Nanobody variants against a spore coat protein U domain-containing protein

The target was a spore coat protein U domain-containing protein from a Vulcanimicrobiota bacterium.

Target sequence: MNVRWQLCRIAGVVALLVAASQLPATADPDFCVFNVITGVAFGNYDVLNPAQTTMNGTISYSCFKFPAAGETVFITLSRGNAPTYSPRYMLSGAVHLNYNLYLDAGLTKIWGNGTGGSSQFSKLTLNGVVVPVTIYGAIPAGQDVTPGAYNDTITVTINW

Starting nanobody, numbered sequentially along the chain: QVQLVESGGGLVQAGGSLRLSCAASGSTSTAFLMGWYRQAPGKQRELVATILSSGSTYYADSVKGRFTISRDNAKNTVYLQMNSLKPEDTAVYYCRHLYREGLLYNDYWGQGTQVTVSS

The two are predicted to dock like this:
């Protein structure tokens, strides 16, 4: 008997989707594109681990036809399934696994839209430069949740 | 896998000309954007010129009037005609292609070709 297939595991995955209205036009105005967007795959969450579970994701973007001095670019993340930014949660059926996404490695700035206790990414961006941005993900320790696959989907929006 | 191969670099005297080319292999679509970047020793890589699939172009101020970017969509190839070359143009020149894949634009970069302009 293969017992590994009967062991219930908690696995968290956050998928990031680009907002459809962010596609660049075919005309000559300035524009930005996403080059890379990864999700955040936390792997297994151990309810007995006293340490939080962390995992990073990546967004990279580049902008074109900006003036030589550049322009400030903003990137926002949606709340996903949760009604607020603090906390976000992934779902497995009706069960919530709380997590969040942060702008900083210290996990102090929740990455959202700048409201509801969240911050937004902001950076002066030069023409043609590829800008990598780290998504810092964390699942707090000590959550007593049922085994299963936990998921959330986050909409990513870029403005300039 | 898209692979970019640059050619046309070399040594030239100031006031001379060079033509760079960069062909993509392994692509099943036409690149949305093709471009040239350069990096001099000890400096950051900088944008030189871009050309969109529409034919729209952009040039860095330092090269306007001297450099001309063009593309052949059927061959997925970008060219940079460099005239009136200056010692300040000495750098490794890199080719960049962007391909639209759904809502993302995937970057590909060449390995670079050296351009050296002697005074």
């Amino acid at each position: 008997m293969n017992v590994r297939w009967q062991l219930c595991r908690i696995a968290g995955v956050v998928a990031l989707l680009v907002a459809a209205s962010q596609l660049p036009a075919t005309a000559d105005p300035d524009f930005c594109v996403f080059n890379v967007i990864t999700g955040v795959a936390f792997g297994n969450y151990d309810v007995l681990n006293p340490a939080q579970t962390t995992m990073n994701g990546t967004i990279s973007y580049s902008c074109f036809k900006f003036p030589a001095a550049g322009e400030t670019v903003f990137i926002t993340l949606s709340r996903g399934n949760a009604p607020t930014y603090s906390p976000r949660y992934m779902l497995s059926g009706a069960v919530h696994l709380n997590y969040n996404l942060y702008l900083d490695a210290g996990l102090t700035k929740i990455w959202g839209n700048g409201t509801g206790g969240s911050s937004q990414f902001s950076k002066l961006t030069l023409n043609g430069v590829v800008v990598p941005v780290t998504i810092y993900g964390a699942i707090p320790a000590g959550q007593d949740v049922t085994p299963g696959a936990y998921n959330d989907t986050i909409t990513v929006t870029i403005n300039w | 896998q898209v692979q970019l191969v640059e050619s046309g670099g070399g040594l030239v005297q100031a006031g001379g000309s060079l033509r760079l080319s960069c062909a993509a292999s392994g692509s099943t679509s036409t690149a949305f954007l093709m471009g040239w970047y350069r990096q001099a020793p000890g400096k950051q890589r900088e944008l030189v010129a871009t050309i969109l699939s529409s034919g729209s172009t952009y040039y860095a101020d330092s090269v306007k009037g001297r450099f001309t970017i063009s593309r052949d969509n059927a061959k997925n190839t970008v060219y940079l005609q460099m005239n009136s070359l200056k010692p300040e143009d000495t750098a490794v020149y890199y080719c960049r292609h962007l391909y639209r894949e759904g809502l993302l634009y995937n970057d590909y970069w060449g390995q670079g070709t050296q351009v050296t302009v002697s005074s």

All structures and binding changes were predicted by computer, and none was measured experimentally.

S56N with L103I was predicted to be damaging. In the binder's CDR2, S56 had hydrogen-bonded to target D28 and K65, whereas asparagine reached only D28. Position 103 in CDR3 had no steady contact before or after. The lost bond may explain the result, and the starting nanobody remained the working design.

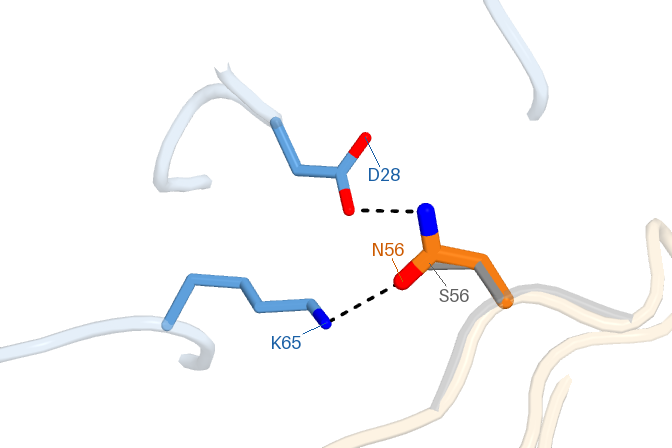
S56N near target D28 and K65, with the old binder laid onto the new pose (old side chain gray, new orange, target residues blue). Here and below, any dashes link polar atoms that lie close in one sampled model; a bond that most other predictions lack is treated as absent in the text.

The variant with L103V and N106L was expected to be a stronger binder and became the working design. The shorter valine brushed target F34, where leucine had made no steady contact, and position 106 only grazed target N35 in either form. Such faint contacts did not explain the gain or show which mutation supplied it.

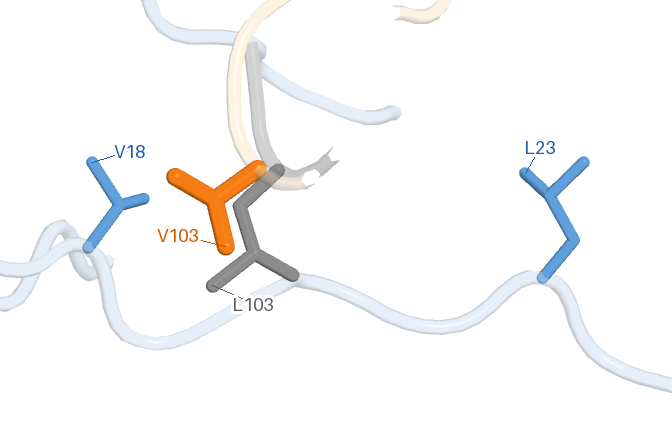
L103V, shown with target V18 and L23.

T57Y with Y105V was predicted to be very damaging. Binder position 57 kept its backbone hydrogen bond to target K65. In CDR3, valine retained the tyrosine's packing against target V33 and backbone pairing with F34, but rested against N35 without the former backbone bond. Binder D107 gained a bond to target N35, so the contacts hardly accounted for so large a drop.

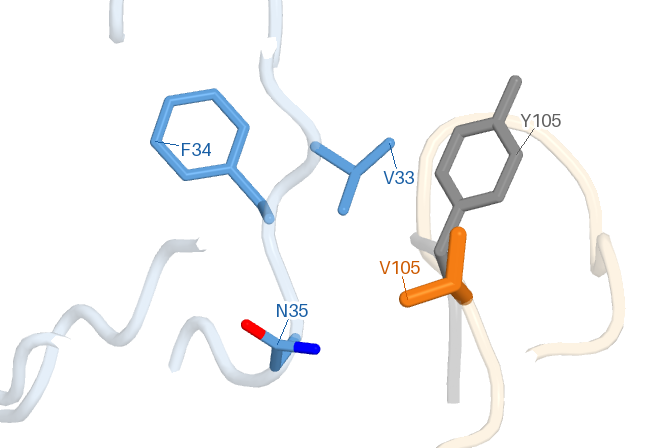
Y105V beside target V33, F34 and N35.

Pairing T57Y with Y105D was expected to give a much weaker binder. The variant could not be placed reliably on the target, leaving its contacts unknown. A charged aspartate is a poor substitute for a ring lying against the target's nonpolar V33, although the added bulk at binder position 57 may also have mattered.

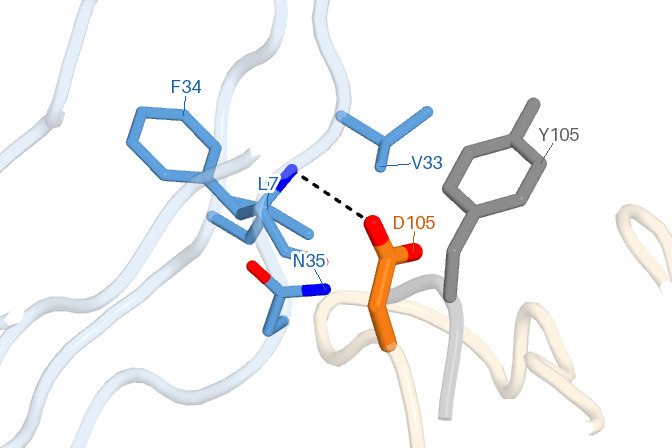
Y105D with target L7, V33, F34 and N35.

For L52I with R96K, the prediction was a much weaker binder. No dependable binding mode emerged. Binder L52 had lain against target F31, and R96 had hydrogen-bonded to target S62 and the G128 backbone. Lysine keeps the charge but lacks arginine's branched array of donors, which may have been needed to bridge those sites.

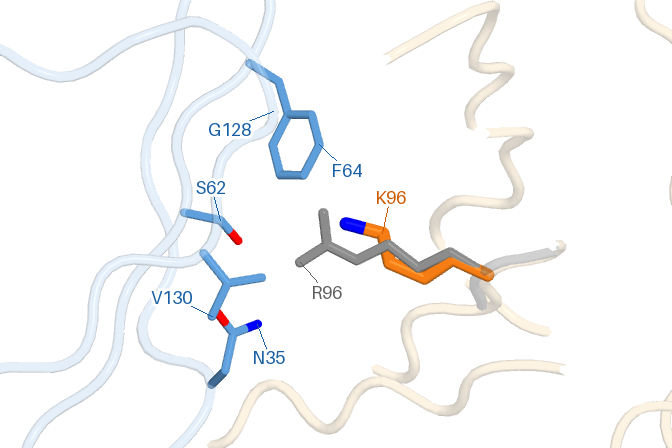
R96K laid onto the earlier pose, among target N35, S62, F64, G128 and V130.

F32G and R96Q together were predicted to be severely damaging. The nanobody adopted a different pose. In its CDR1, F32 had packed against target L23 and F31, while glycine only skimmed F31. Glutamine lost the arginine's hydrogen bonds and merely brushed target V33. Removing either the nonpolar or the polar anchor could have dislodged the binder.

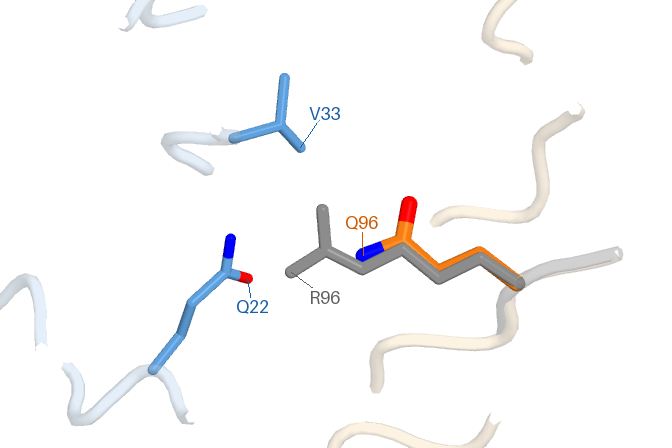
R96Q near target Q22 and V33, with the old binder laid onto the new pose.

The variant carrying Y105F and D107E was expected to be a far weaker binder. Phenylalanine kept the contacts with target V33 and F34 but lost the backbone bond to N35, and glutamate remained as peripheral as aspartate. Binder R96 traded its bond to target G128 for one to N35. These modest rearrangements did not clearly explain the size of the loss.

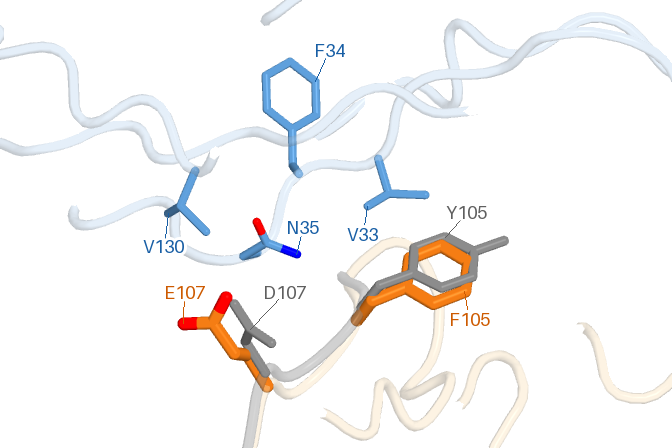
Y105F and D107E with target V33, F34, N35 and V130.

S56E with Y105D was predicted to be damaging. Glutamate formed a salt bridge with target K65 in place of serine's hydrogen bonds, but aspartate held none of the tyrosine's contacts. The pose shifted, with binder framework residue Y37 moving from target G128 to N35 and binder L47 leaving target N127. The new charge pair apparently could not offset these losses.

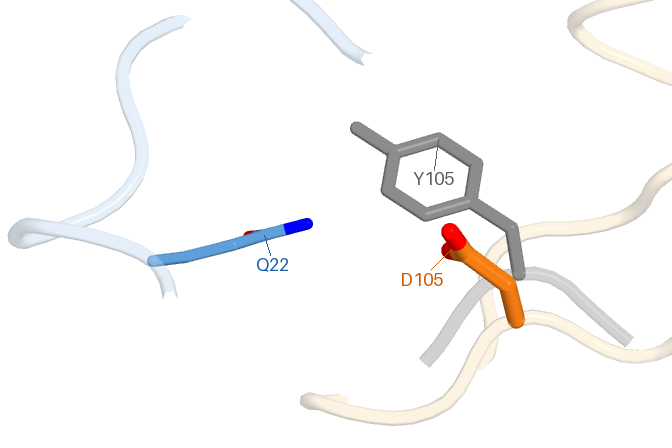
Y105D and target Q22, with the old binder laid onto the new pose.

Combining F32L with R96K was predicted to be highly damaging. As with the earlier R96K variant, no reliable complex was obtained. The repetition pointed toward a need for the binder's arginine, though that mutation was never tested alone.

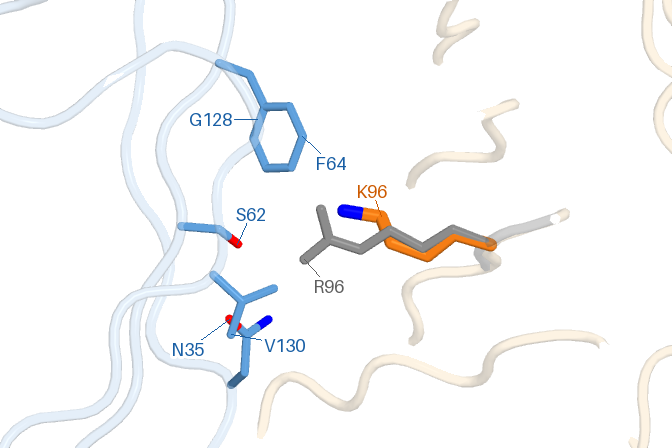
R96K superimposed on the earlier pose, with target N35, S62, F64, G128 and V130.

L52V with Y105S was expected to yield a weaker binder. The shorter valine no longer reached target F31 and only grazed D28. Serine preserved the contact with target V33 and the backbone bonds to F34 and N35, so those bonds did not require a ring. Reduced nonpolar surface at either position was a plausible cost.

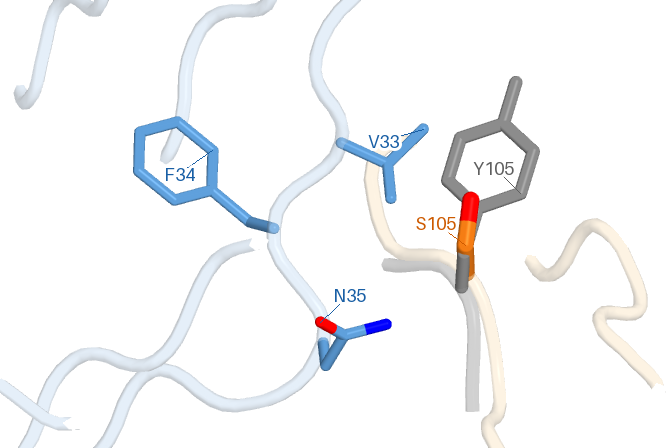
Y105S alongside target V33, F34 and N35.

F32E with Y58H was predicted to be very damaging. Glutamate made no lasting contact where phenylalanine had covered target L23 and F31, a greasy patch ill suited to a charge. Histidine kept the tyrosine's hydrogen bond and packing with target N127, but its smaller ring no longer lay against K65.

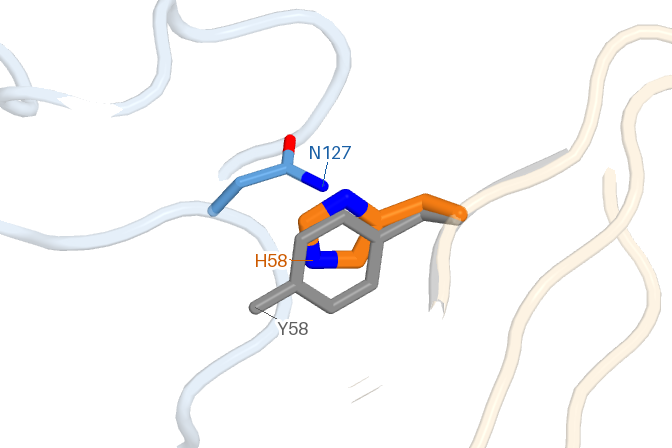
Y58H at target N127, with the old binder laid onto the new pose.

With L98Y and L104S, the nanobody was expected to be a much weaker binder. Its placement on the target became uncertain. Binder L98 had sat against target F64, and binder L104 against target F34 and I37. Crowding from tyrosine, or the loss of hydrophobic cover with serine, could have undone this CDR3 packing.

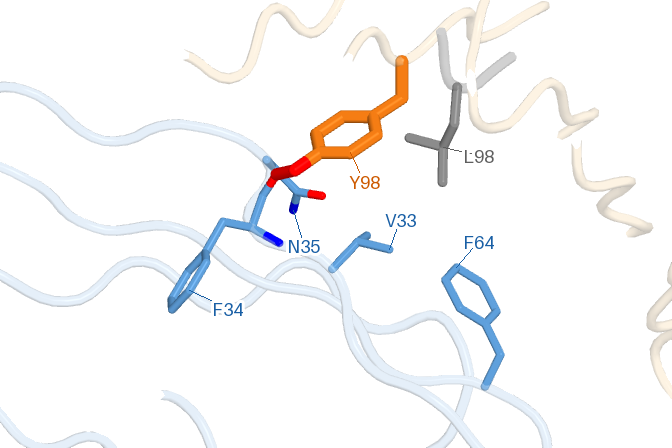
L98Y with target V33, F34, N35 and F64.

The F32L and V103Y pair was predicted to be strongly damaging. Leucine still met target F31 but no longer L23, and tyrosine gave up valine's light touch on target F34 without finding a steady partner. Binder T57 also lost its backbone bond to target K65, suggesting that the disturbance extended to CDR2.

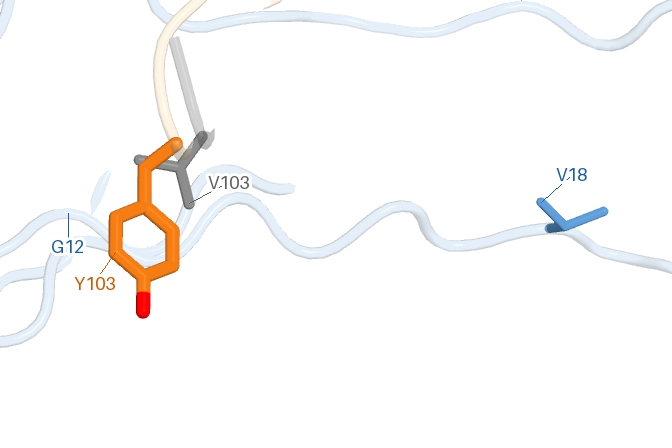
V103Y, shown with target G12 and V18.

L98M with Y105W was expected to make a weaker binder. Both positions kept their contacts, with methionine also reaching target V33 and tryptophan target F31. However, binder Y37 stopped packing against target G128, and binder T57 lost its bond to target K65. The added contacts may have come at the expense of the fit elsewhere.

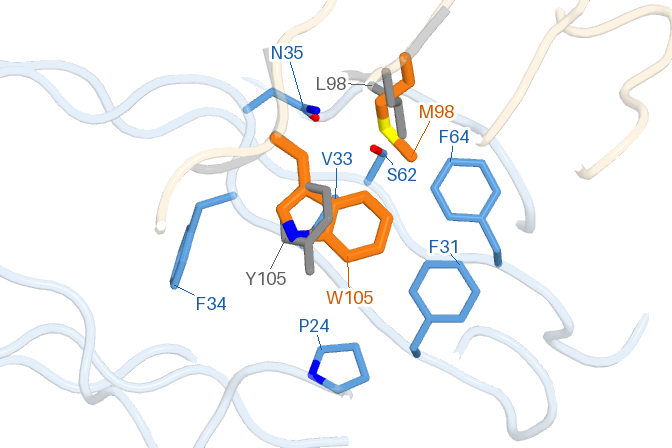
Y105W and L98M among target residues including F31, V33, F34, N35 and F64.

Y58W with D107S was predicted to be advantageous, and both mutations joined the working design. Tryptophan lay against target K65 and N127 without tyrosine's hydrogen bond to N127, while serine only brushed target N35. Binder L47 gained packing against target F64 and G128, and binder R96 gained a bond to target N35. The broader ring, or removal of the acidic side chain, may have let the binder seat more closely.

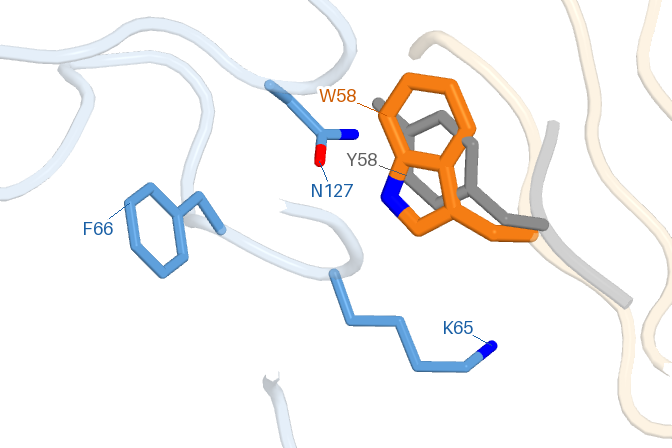
Y58W beside target K65, F66 and N127.

W58Y with V103I was predicted to be very damaging relative to this new working design. Tyrosine regained its bond to target N127, but binder L47 lost target F64 and binder S56 lost its bond to target K65. Binder V103 had by now settled against target V18, whereas isoleucine met L17 instead.

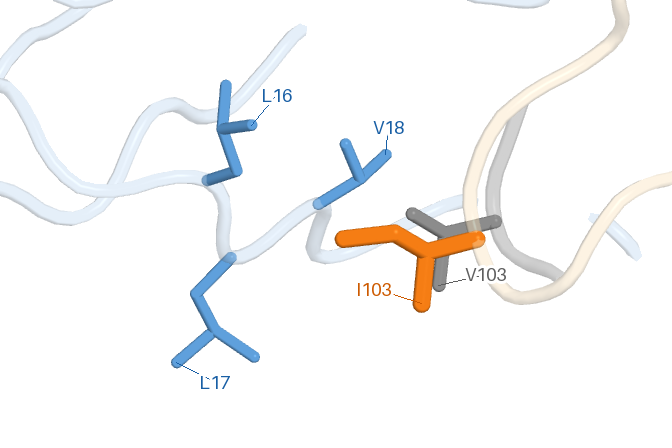
V103I with target L16, L17 and V18.

The variant with W58Y and V103L was expected to be a far weaker binder. Leucine had no steady contact to replace valine's with target V18. Tyrosine again bonded to target N127 without lying against K65, and binder L47 again lost target F64. This suggested that the packing seen with tryptophan outweighed the hydrogen bond, although position 103 changed in both reversions.

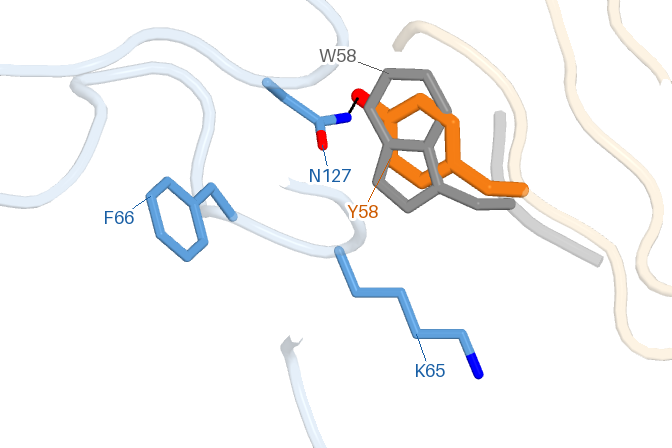
W58Y beside target K65, F66 and N127.

The best design carried Y58W, L103V, N106L and D107S, and was expected to be a much stronger binder than the starting nanobody.

Final sequence: QVQLVESGGGLVQAGGSLRLSCAASGSTSTAFLMGWYRQAPGKQRELVATILSSGSTWYADSVKGRFTISRDNAKNTVYLQMNSLKPEDTAVYYCRHLYREGVLYLSYWGQGTQVTVSS

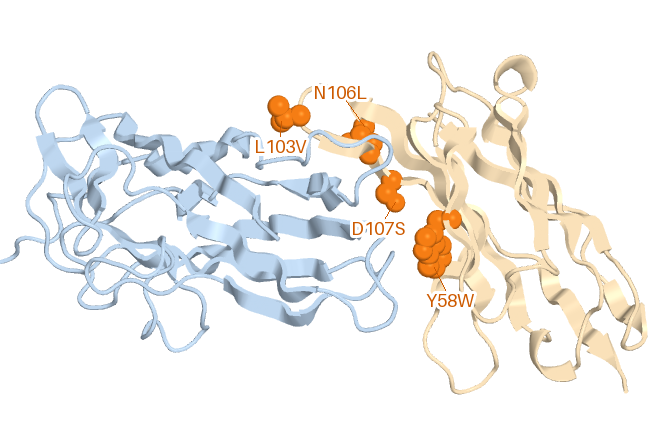
The whole final complex, with the target pale blue, the binder pale orange and the side chains that differ from the start as orange spheres.

Overall, the predictions favored a binder that covered the target's nonpolar residues with well-fitted hydrophobic side chains: F32 and L52 on target F31, L33, L47 and L98 on target F64, L104 on target F34 and I37, and a compact V103 on target V18. They preferred tryptophan at binder position 58, against target K65 and N127, and tyrosine at 105, resting on target V33 with its backbone bonded to F34 and N35. The favored polar links ran from binder R96 to target N35 and S62, from binder S56 to target D28 and K65, from the binder's T57 backbone to target K65, and from binder Y37 to the target's G128 backbone. Binder L106 and S107 were retained without a clear contact role.

The predictions disfavored variants that replaced binder R96 or Y105, even conservatively, shrank F32, put tyrosine at 57, or brought charged or small polar residues into the hydrophobic contacts. An extra salt bridge or packing contact did not pay when contacts elsewhere were lost. Because mutations always came in pairs, these preferences for individual positions remained inferences.